A helix lined with glutamates poses a mixed chemical problem: a binder must face a run of negative charges while accommodating an arginine, several greasy side chains and the polar loops nearby. This site belongs to the ZAD domain of the Drosophila melanogaster zinc finger protein piragua, and the binder is a nanobody.

Target sequence: STCRLCHHNTDPNSLNIFDDTVQFCKDVSIAEVSKSLWSVQYDRNECLSELICSRCLEILEEAFELRKGMQEREQSLQEQ

Starting nanobody: QLQLVESGGGLVQPGGSLRLSCEASGSIFSIRFRAWYRQAPGKQRELVAWILSAGTSAYADSVKGRFTISRDNAKNTVYLQMNSLRPEDTAIYYCAARVRTLFEESEHWGKGTPVTVSS

Here is the predicted structure of the unmutated complex.
């Protein structure tokens, strides 16, 4: 099995980008979080993996937190 | 230098519970990926569970529903709550951390804490 995002082999305990959610953004699928961060549309395809490895999840979590922090700081400055 | 120290292992009867702890020290940055592995005599080391900073986690099928991984980021500590223990859970349990930089990735391991499930 391979990771949909990086195409390397997945960990034995991989999550599904369409069916699973992450704690840092529970409202949407992992695929939707990834699309929001780098504008890549992931659709189900029988020929393509649906799994995400823990390494890509690490990167996703870090990127999401960084972007959110930048957005919150800019919003706070504009409200002054 | 990152150091990982496990504690909480021991002898327990089948059906019992144990809580393992793994404290990280010497780190100068946040460690997002933490995991527990185990190795029984004569077997390959296997992943038991992992957890990311915000709490996203996954488990091996053999422990799902019985074990819970958690973390306290303020204390740089991860825990493994092991309930409904079985003789086949007997192993040395290791905590691990993956530290990723722009150019490389490194794995760091504790020395392990033995768990014996026996009458």
């Amino acid at each position: 099995s391979t990771c949909r995002l990086c195409h390397h082999n997945t960990d034995p305990n991989s999550l599904n980008i369409f069916d699973d959610t992450v704690q840092f953004c529970k409202d949407v699928s992992i695929a939707e979080v990834s699309k929001s961060l780098w504008s890549v549309q992931y659709d189900r395809n029988e020929c393509l993996s649906e799994l995400i490895c823990s390494r890509c999840l690490e990167i996703l979590e870090e990127a999401f937190e960084l972007r959110k922090g930048m957005q919150e700081r800019e919003q706070s400055l504009q409200e002054q | 230098q990152l150091q990982l120290v496990e504690s909480g292992g021991g002898l327990v009867q089948p059906g019992g519970s144990l809580r393992l702890s793994c404290e990280a020290s010497g780190s100068i940055f946040s460690i997002r990926f933490r995991a527990w592995y185990r190795q029984a005599p004569g077997k390959q080391r296997e992943l038991v569970a992992w957890i990311l900073s915000a709490g996203t986690s996954a488990y091996a099928d053999s422990v799902k529903g019985r074990f819970t991984i958690s973390r306290d980021n303020a204390k740089n500590t991860v825990y493994l709550q092991m309930n409904s223990l079985r003789p086949e859970d007997t192993a040395i349990y290791y905590c691990a951390a993956r530290v990723r930089t722009l150019f490389e990735e490194s794995e760091h391991w504790g020395k392990g804490t033995p768990v014996t499930v026996s009458s």

Every structure and change in binding here is a prediction, not a measurement. Each candidate is built on the running best, initially the starting nanobody.

## Candidate 1: R32H, F33Y, R100E

In the binder's CDR1, Arg32 forms salt bridges with target Glu61 and Glu65, and Phe33 touches target Ser54. In CDR3, Arg100 pairs with target Glu62. In the model, these three swaps appear to compromise binding severely. No reliable pose emerges. Trading two arginines for histidine and glutamate probably suits this acidic helix poorly, though no swap is isolated.

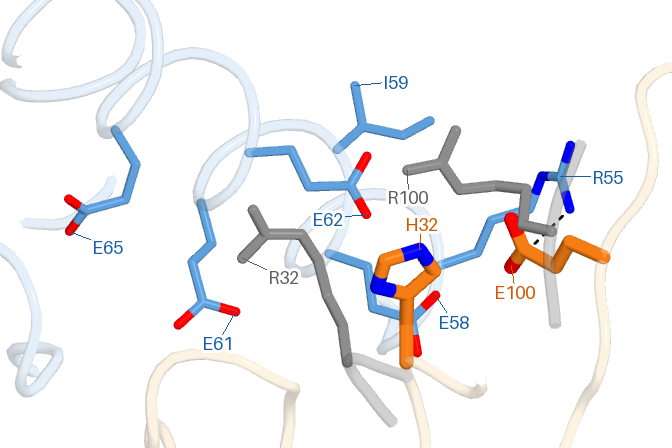
R32H and R100E near target Glu61, Glu62 and Glu65, with old side chains gray, new ones orange and target residues blue. These views use one predicted model apiece and draw its polar contacts as dashes; the description keeps to bonds found in a majority of the models.

## Candidate 2: A54F

Binder Ala54, in CDR2, touches target Phe24 and hydrogen-bonds through its backbone to target Glu61. The binder with A54F is predicted to roughly match the running best, so alanine stays. The ring meets target Glu61 and Glu65 instead of Phe24, perhaps an even trade.

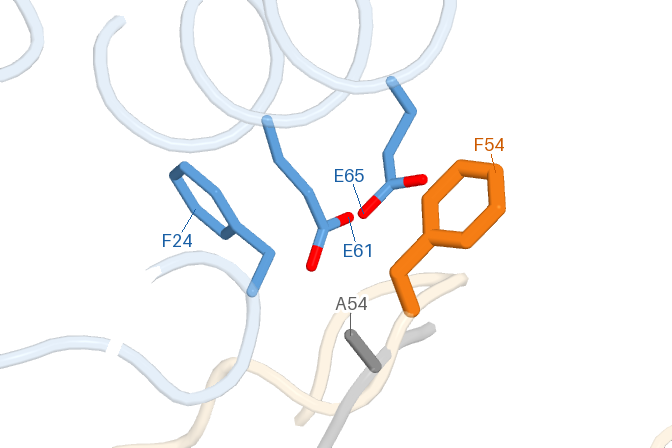
A54F with target Phe24, Glu61 and Glu65.

## Candidate 3: R32K, L52Y, R98E

Binder Arg32 faces the glutamates, CDR2's Leu52 rests against target Leu57 and Glu58, and CDR3's Arg98 pairs with that same Glu58. Following these swaps, the binder is expected to bind far less tightly. Its placement is uncertain. Repulsion from the reversed charge is one possible cause.

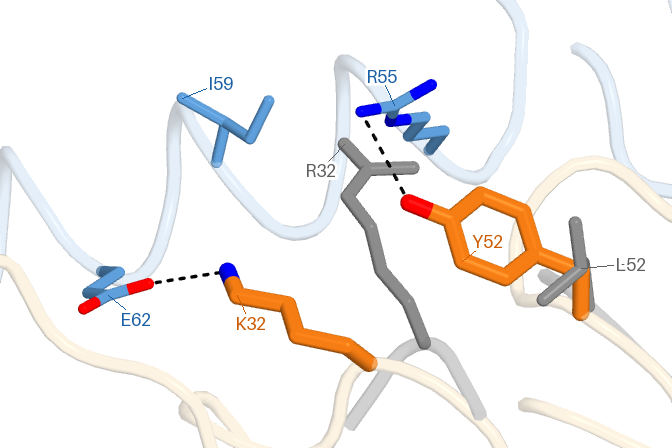
R32K and L52Y near target Arg55, Ile59 and Glu62, with the old binder overlaid on the new pose.

## Candidate 4: A58S

Binder Ala58, in CDR2, touches Asn13 in a target loop. There is reason to expect that A58S makes binding slightly stronger. Serine keeps the contact and hydrogen-bonds to that asparagine's backbone, probably helping by adding a polar link with little bulk. A58S is carried forward.

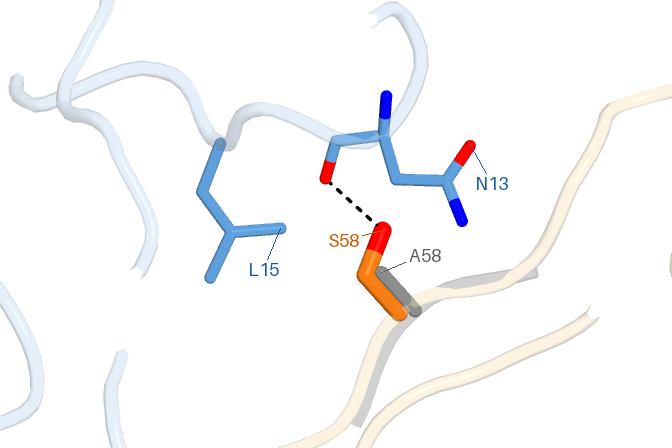
A58S with target Asn13 and Leu15.

## Candidate 5: R32K

Binder Arg32 lies against target Glu58, Glu61 and Glu62, bridging to Glu61 and Glu65. By prediction, R32K appears neutral, and arginine stays. Lysine loses both bridges, but binder Arg100 pairs with target Glu62. That pairing and the retained charge may compensate.

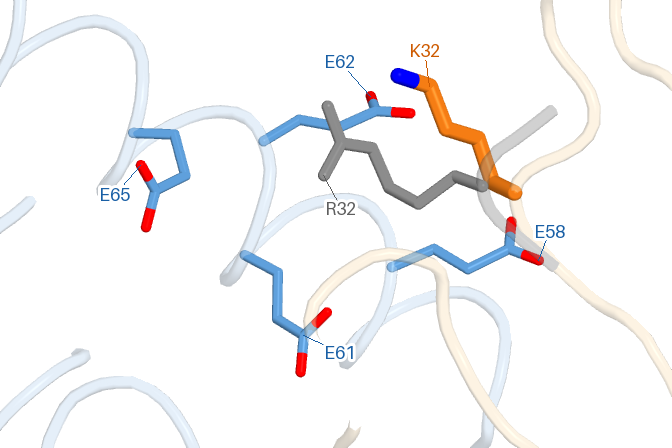
R32K with target Glu58, Glu61, Glu62 and Glu65.

## Candidate 6: L52K

Binder Leu52 nestles against target Leu57, Glu58 and Glu61. The binder with L52K is predicted to underperform the running best by a wide margin. It finds no dependable pose. Despite the nearby acids, this spot probably needs leucine's branched hydrocarbon more than a charge.

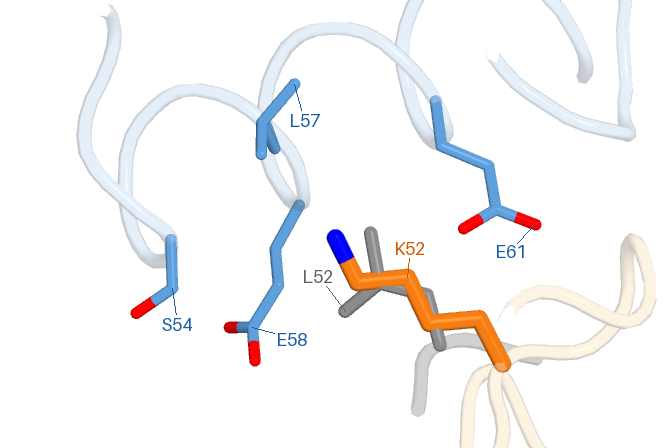
L52K with target Ser54, Leu57, Glu58 and Glu61.

## Candidate 7: S53Y

Binder Ser53, in CDR2, hydrogen-bonds to target Glu61 through its backbone. Following S53Y, the binder is expected to bind about as tightly as the running best, so serine stays. Tyrosine keeps the bond and adds no contact, which may explain the tie.

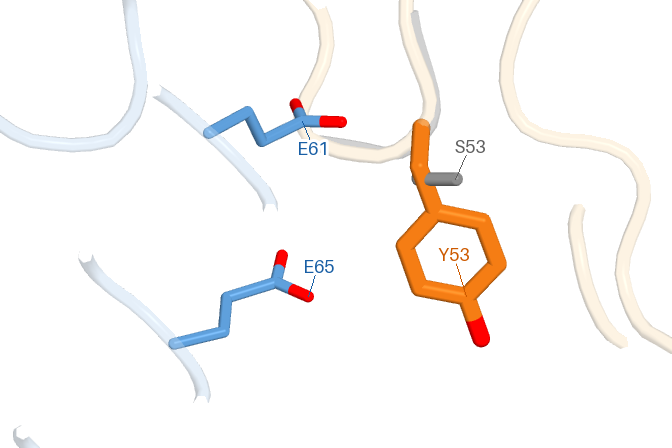
S53Y with target Glu61 and Glu65.

## Candidate 8: F33Y

Binder Phe33 leans on target Ser54. There is reason to expect that F33Y makes binding neither stronger nor weaker, and it is set aside. Tyrosine also reaches target Glu58, but binder Ser53 loses its bond to target Glu61, possibly cancelling the gain.

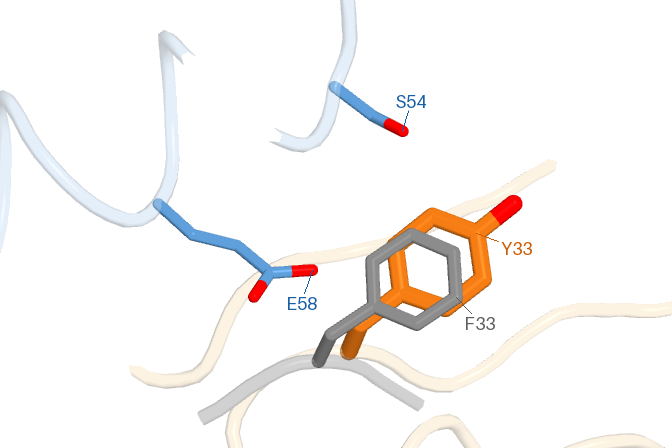
F33Y with target Ser54 and Glu58.

## Candidate 9: R32H

Binder Arg32 offers its charge to target Glu61 and Glu65. In the model, R32H appears to compromise binding. Histidine reaches only target Glu62, forming a hydrogen bond. Lysine also loses the bridges yet is tolerated, so histidine's shorter reach and mostly neutral state are likelier causes.

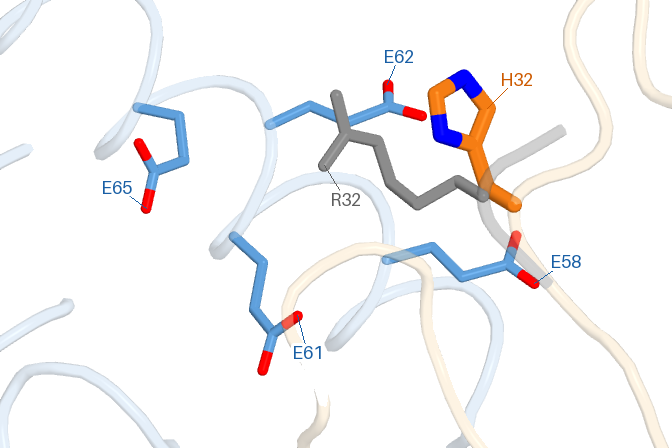
R32H with target Glu58, Glu61, Glu62 and Glu65.

## Candidate 10: R98H

Binder Arg98 hydrogen-bonds to target Ser54, pairs with target Glu58 and lies against target Arg55 despite their like charges. The binder with R98H falls far behind the running best in predicted binding. No trustworthy pose results, plausibly because histidine lacks the length and charge to make those links.

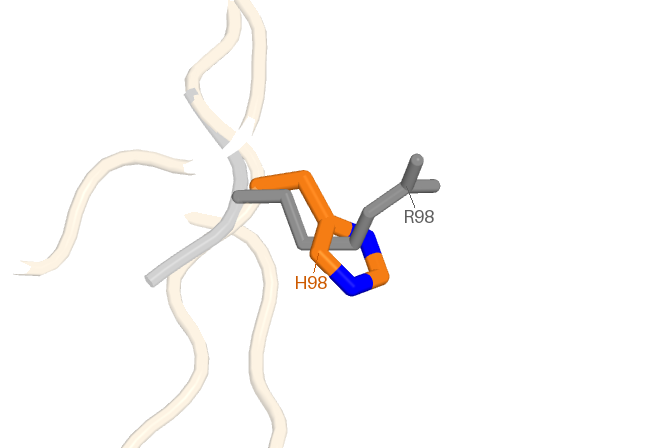
R98H, with the old binder overlaid on the new pose and no target residue near enough to draw.

## Candidate 11: A54M, S58T, E105D

Binder Ala54 touches target Phe24, binder Ser58 bonds to target Asn13, and CDR3's Glu105 pairs with target Arg55. Following these swaps, the binder is expected to hold the target far less tightly. Without a credible pose, contacts cannot explain the loss or single out a swap.

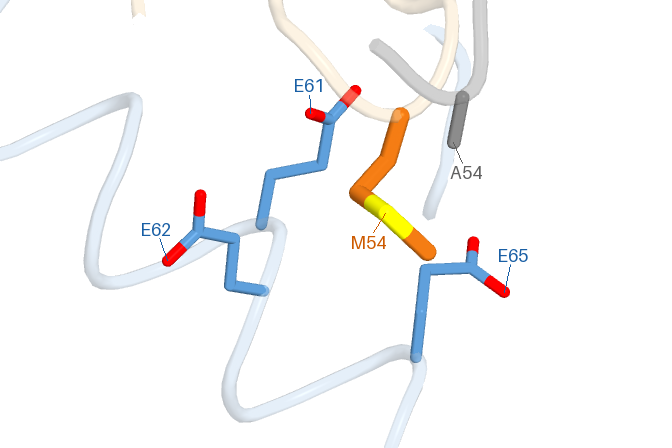
A54M near target Glu61, Glu62 and Glu65, with the old binder overlaid on the new pose.

## Candidate 12: F33L

Binder Phe33 sets its ring beside target Ser54. There is reason to expect that F33L makes binding weaker. Leucine touches target Glu58 instead, and binder Arg32 shifts a salt bridge from target Glu61 to Glu62. Since tyrosine is tolerated, an aromatic ring may help seat CDR1.

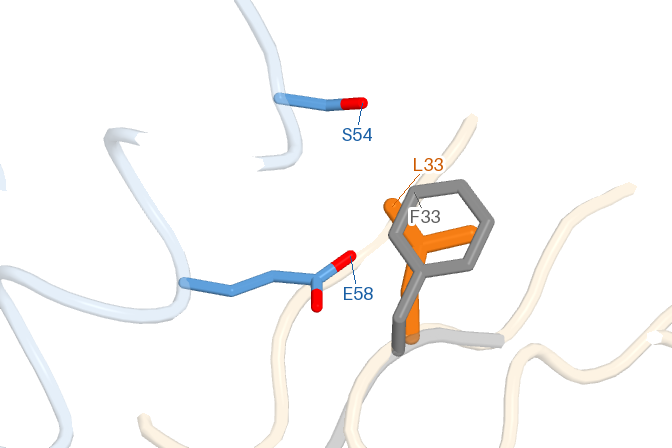
F33L with target Ser54 and Glu58.

## Candidate 13: R98Q

Binder Arg98 links target Ser54 and Glu58. By prediction, R98Q appears to compromise binding badly. The binder cannot be placed reliably. Glutamine can form hydrogen bonds but no salt bridge, suggesting, as histidine does, that polarity alone is insufficient.

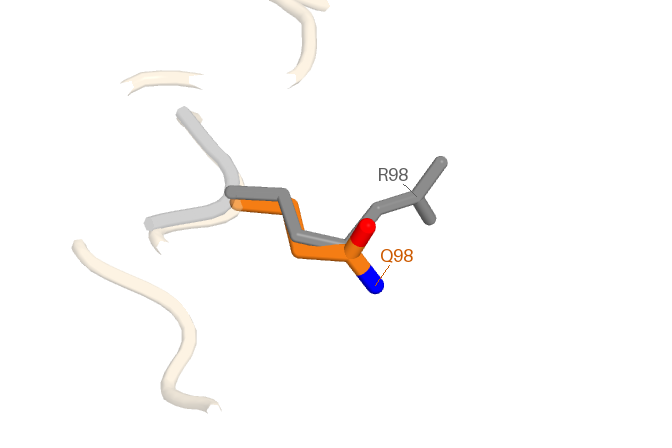
R98Q, with the old binder overlaid on the new pose and no target residue within drawing range.

## Candidate 14: T56L, Y59H, E105Y

In CDR2, Thr56 touches target Val22 and bonds to the backbone of target Gln23, while Tyr59 grazes target Asn13. Binder Glu105 pairs with target Arg55. The binder with these swaps is predicted to underperform the running best heavily. Its pose is unresolved. Removing both a hydroxyl bond and a salt bridge could be responsible.

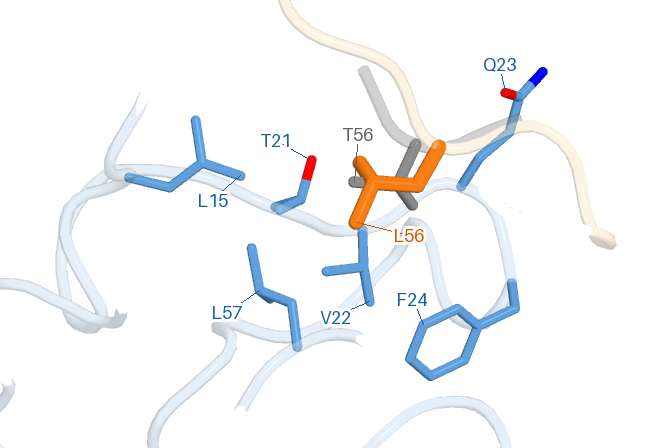
T56L with target Val22, Gln23 and Phe24.

## Candidate 15: L52S

Binder Leu52 sits against target Leu57 and two glutamates. Following L52S, the binder is expected to bind much less tightly. No convincing complex forms. Small serine and long lysine both fare poorly, pointing to lost hydrophobic packing as the likely common cause.

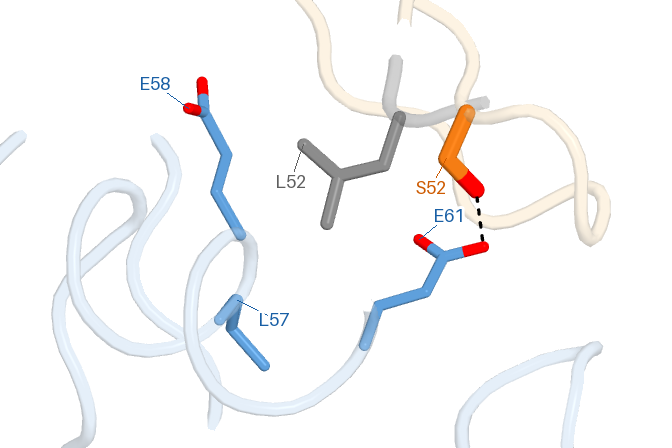
L52S with target Leu57, Glu58 and Glu61.

## Candidate 16: A54S

Binder Ala54 touches target Phe24 and can bond to target Glu61 only through its backbone. There is reason to expect that A54S makes binding stronger. Serine touches target Gln23 as well as Phe24 and hydrogen-bonds to Glu61. Its small hydroxyl probably satisfies the carboxylate without sacrificing the contact that phenylalanine gives up. A54S joins A58S in the running best.

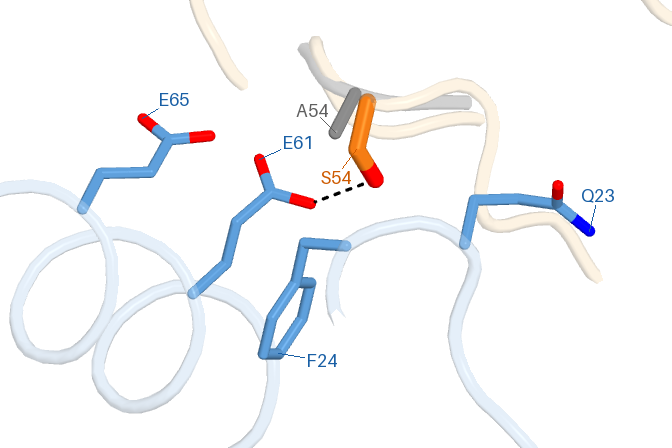
A54S with target Gln23, Phe24, Glu61 and Glu65.

## Candidate 17: F33Y, S53K, S54L

Binder Phe33 touches target Ser54. The binder's own Ser53 and Ser54 both bond to target Glu61, the latter also touching target Gln23 and Phe24. In the model, these swaps appear to boost binding greatly, and all are kept.

Binder Tyr33 adds a contact with target Glu58, and binder Lys53 forms a salt bridge with target Glu65. Binder Leu54 fits against target Phe24, Glu61, Phe64 and Glu65. Both CDR2 residues bond through their backbones to target Glu61. F33Y alone is neutral in an earlier background, so the new charge pair and hydrophobic packing are the likelier contributors, but their shares cannot be separated.

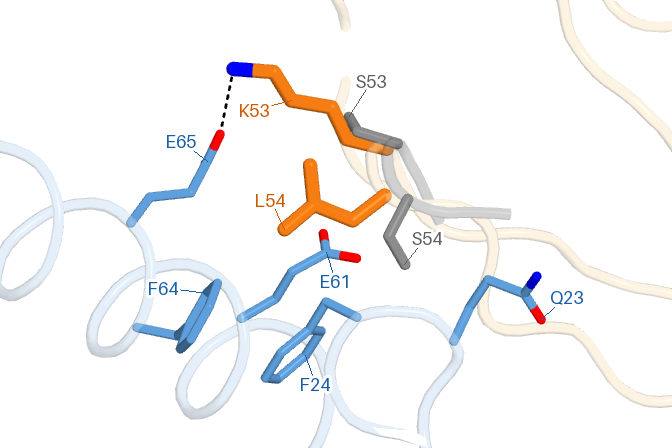
S54L and S53K with target Phe24, Glu61, Phe64 and Glu65.

## What this target wants

The best design overall carries F33Y, S53K, A54L and A58S, and is predicted to bind far better than the start, with a confidently modelled interface.

Final nanobody: QLQLVESGGGLVQPGGSLRLSCEASGSIFSIRYRAWYRQAPGKQRELVAWILKLGTSSYADSVKGRFTISRDNAKNTVYLQMNSLRPEDTAIYYCAARVRTLFEESEHWGKGTPVTVSS

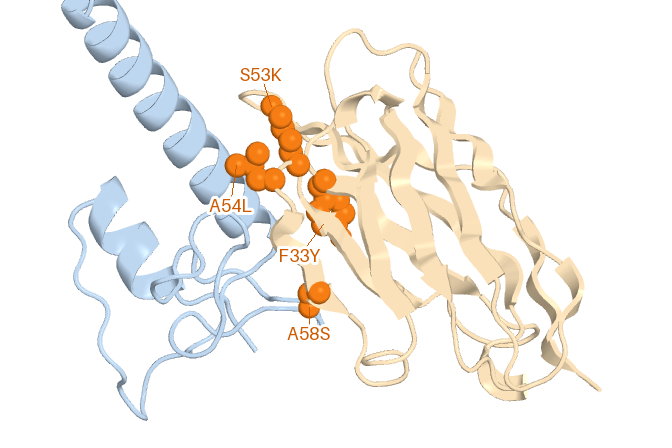
The final complex, with the target pale blue, the binder pale orange and side chains that differ from the start as orange spheres.

The predictions favor long, positive side chains facing the acidic helix: binder Arg98 at target Glu58, and arginine or lysine at binder position 32. In the best design, binder Lys53 and Arg100 extend this pattern, while binder Glu105 answers target Arg55, although none of these three is tested alone.

They also favor leucine at binder position 52 and an aromatic ring at 33. Binder position 54 benefits from serine, or carries leucine against the target's phenylalanines in the best combination. Along the target loops, binder Ser58 and Thr56 offer small hydroxyl side chains to the backbone.

The swaps to avoid, by these predictions, are histidine or glutamine at binder position 98, histidine at 32, leucine at 33, and lysine or serine at 52. Even on an acidic surface, positive charge seems to belong beside the hydrophobic contacts and cannot simply replace them.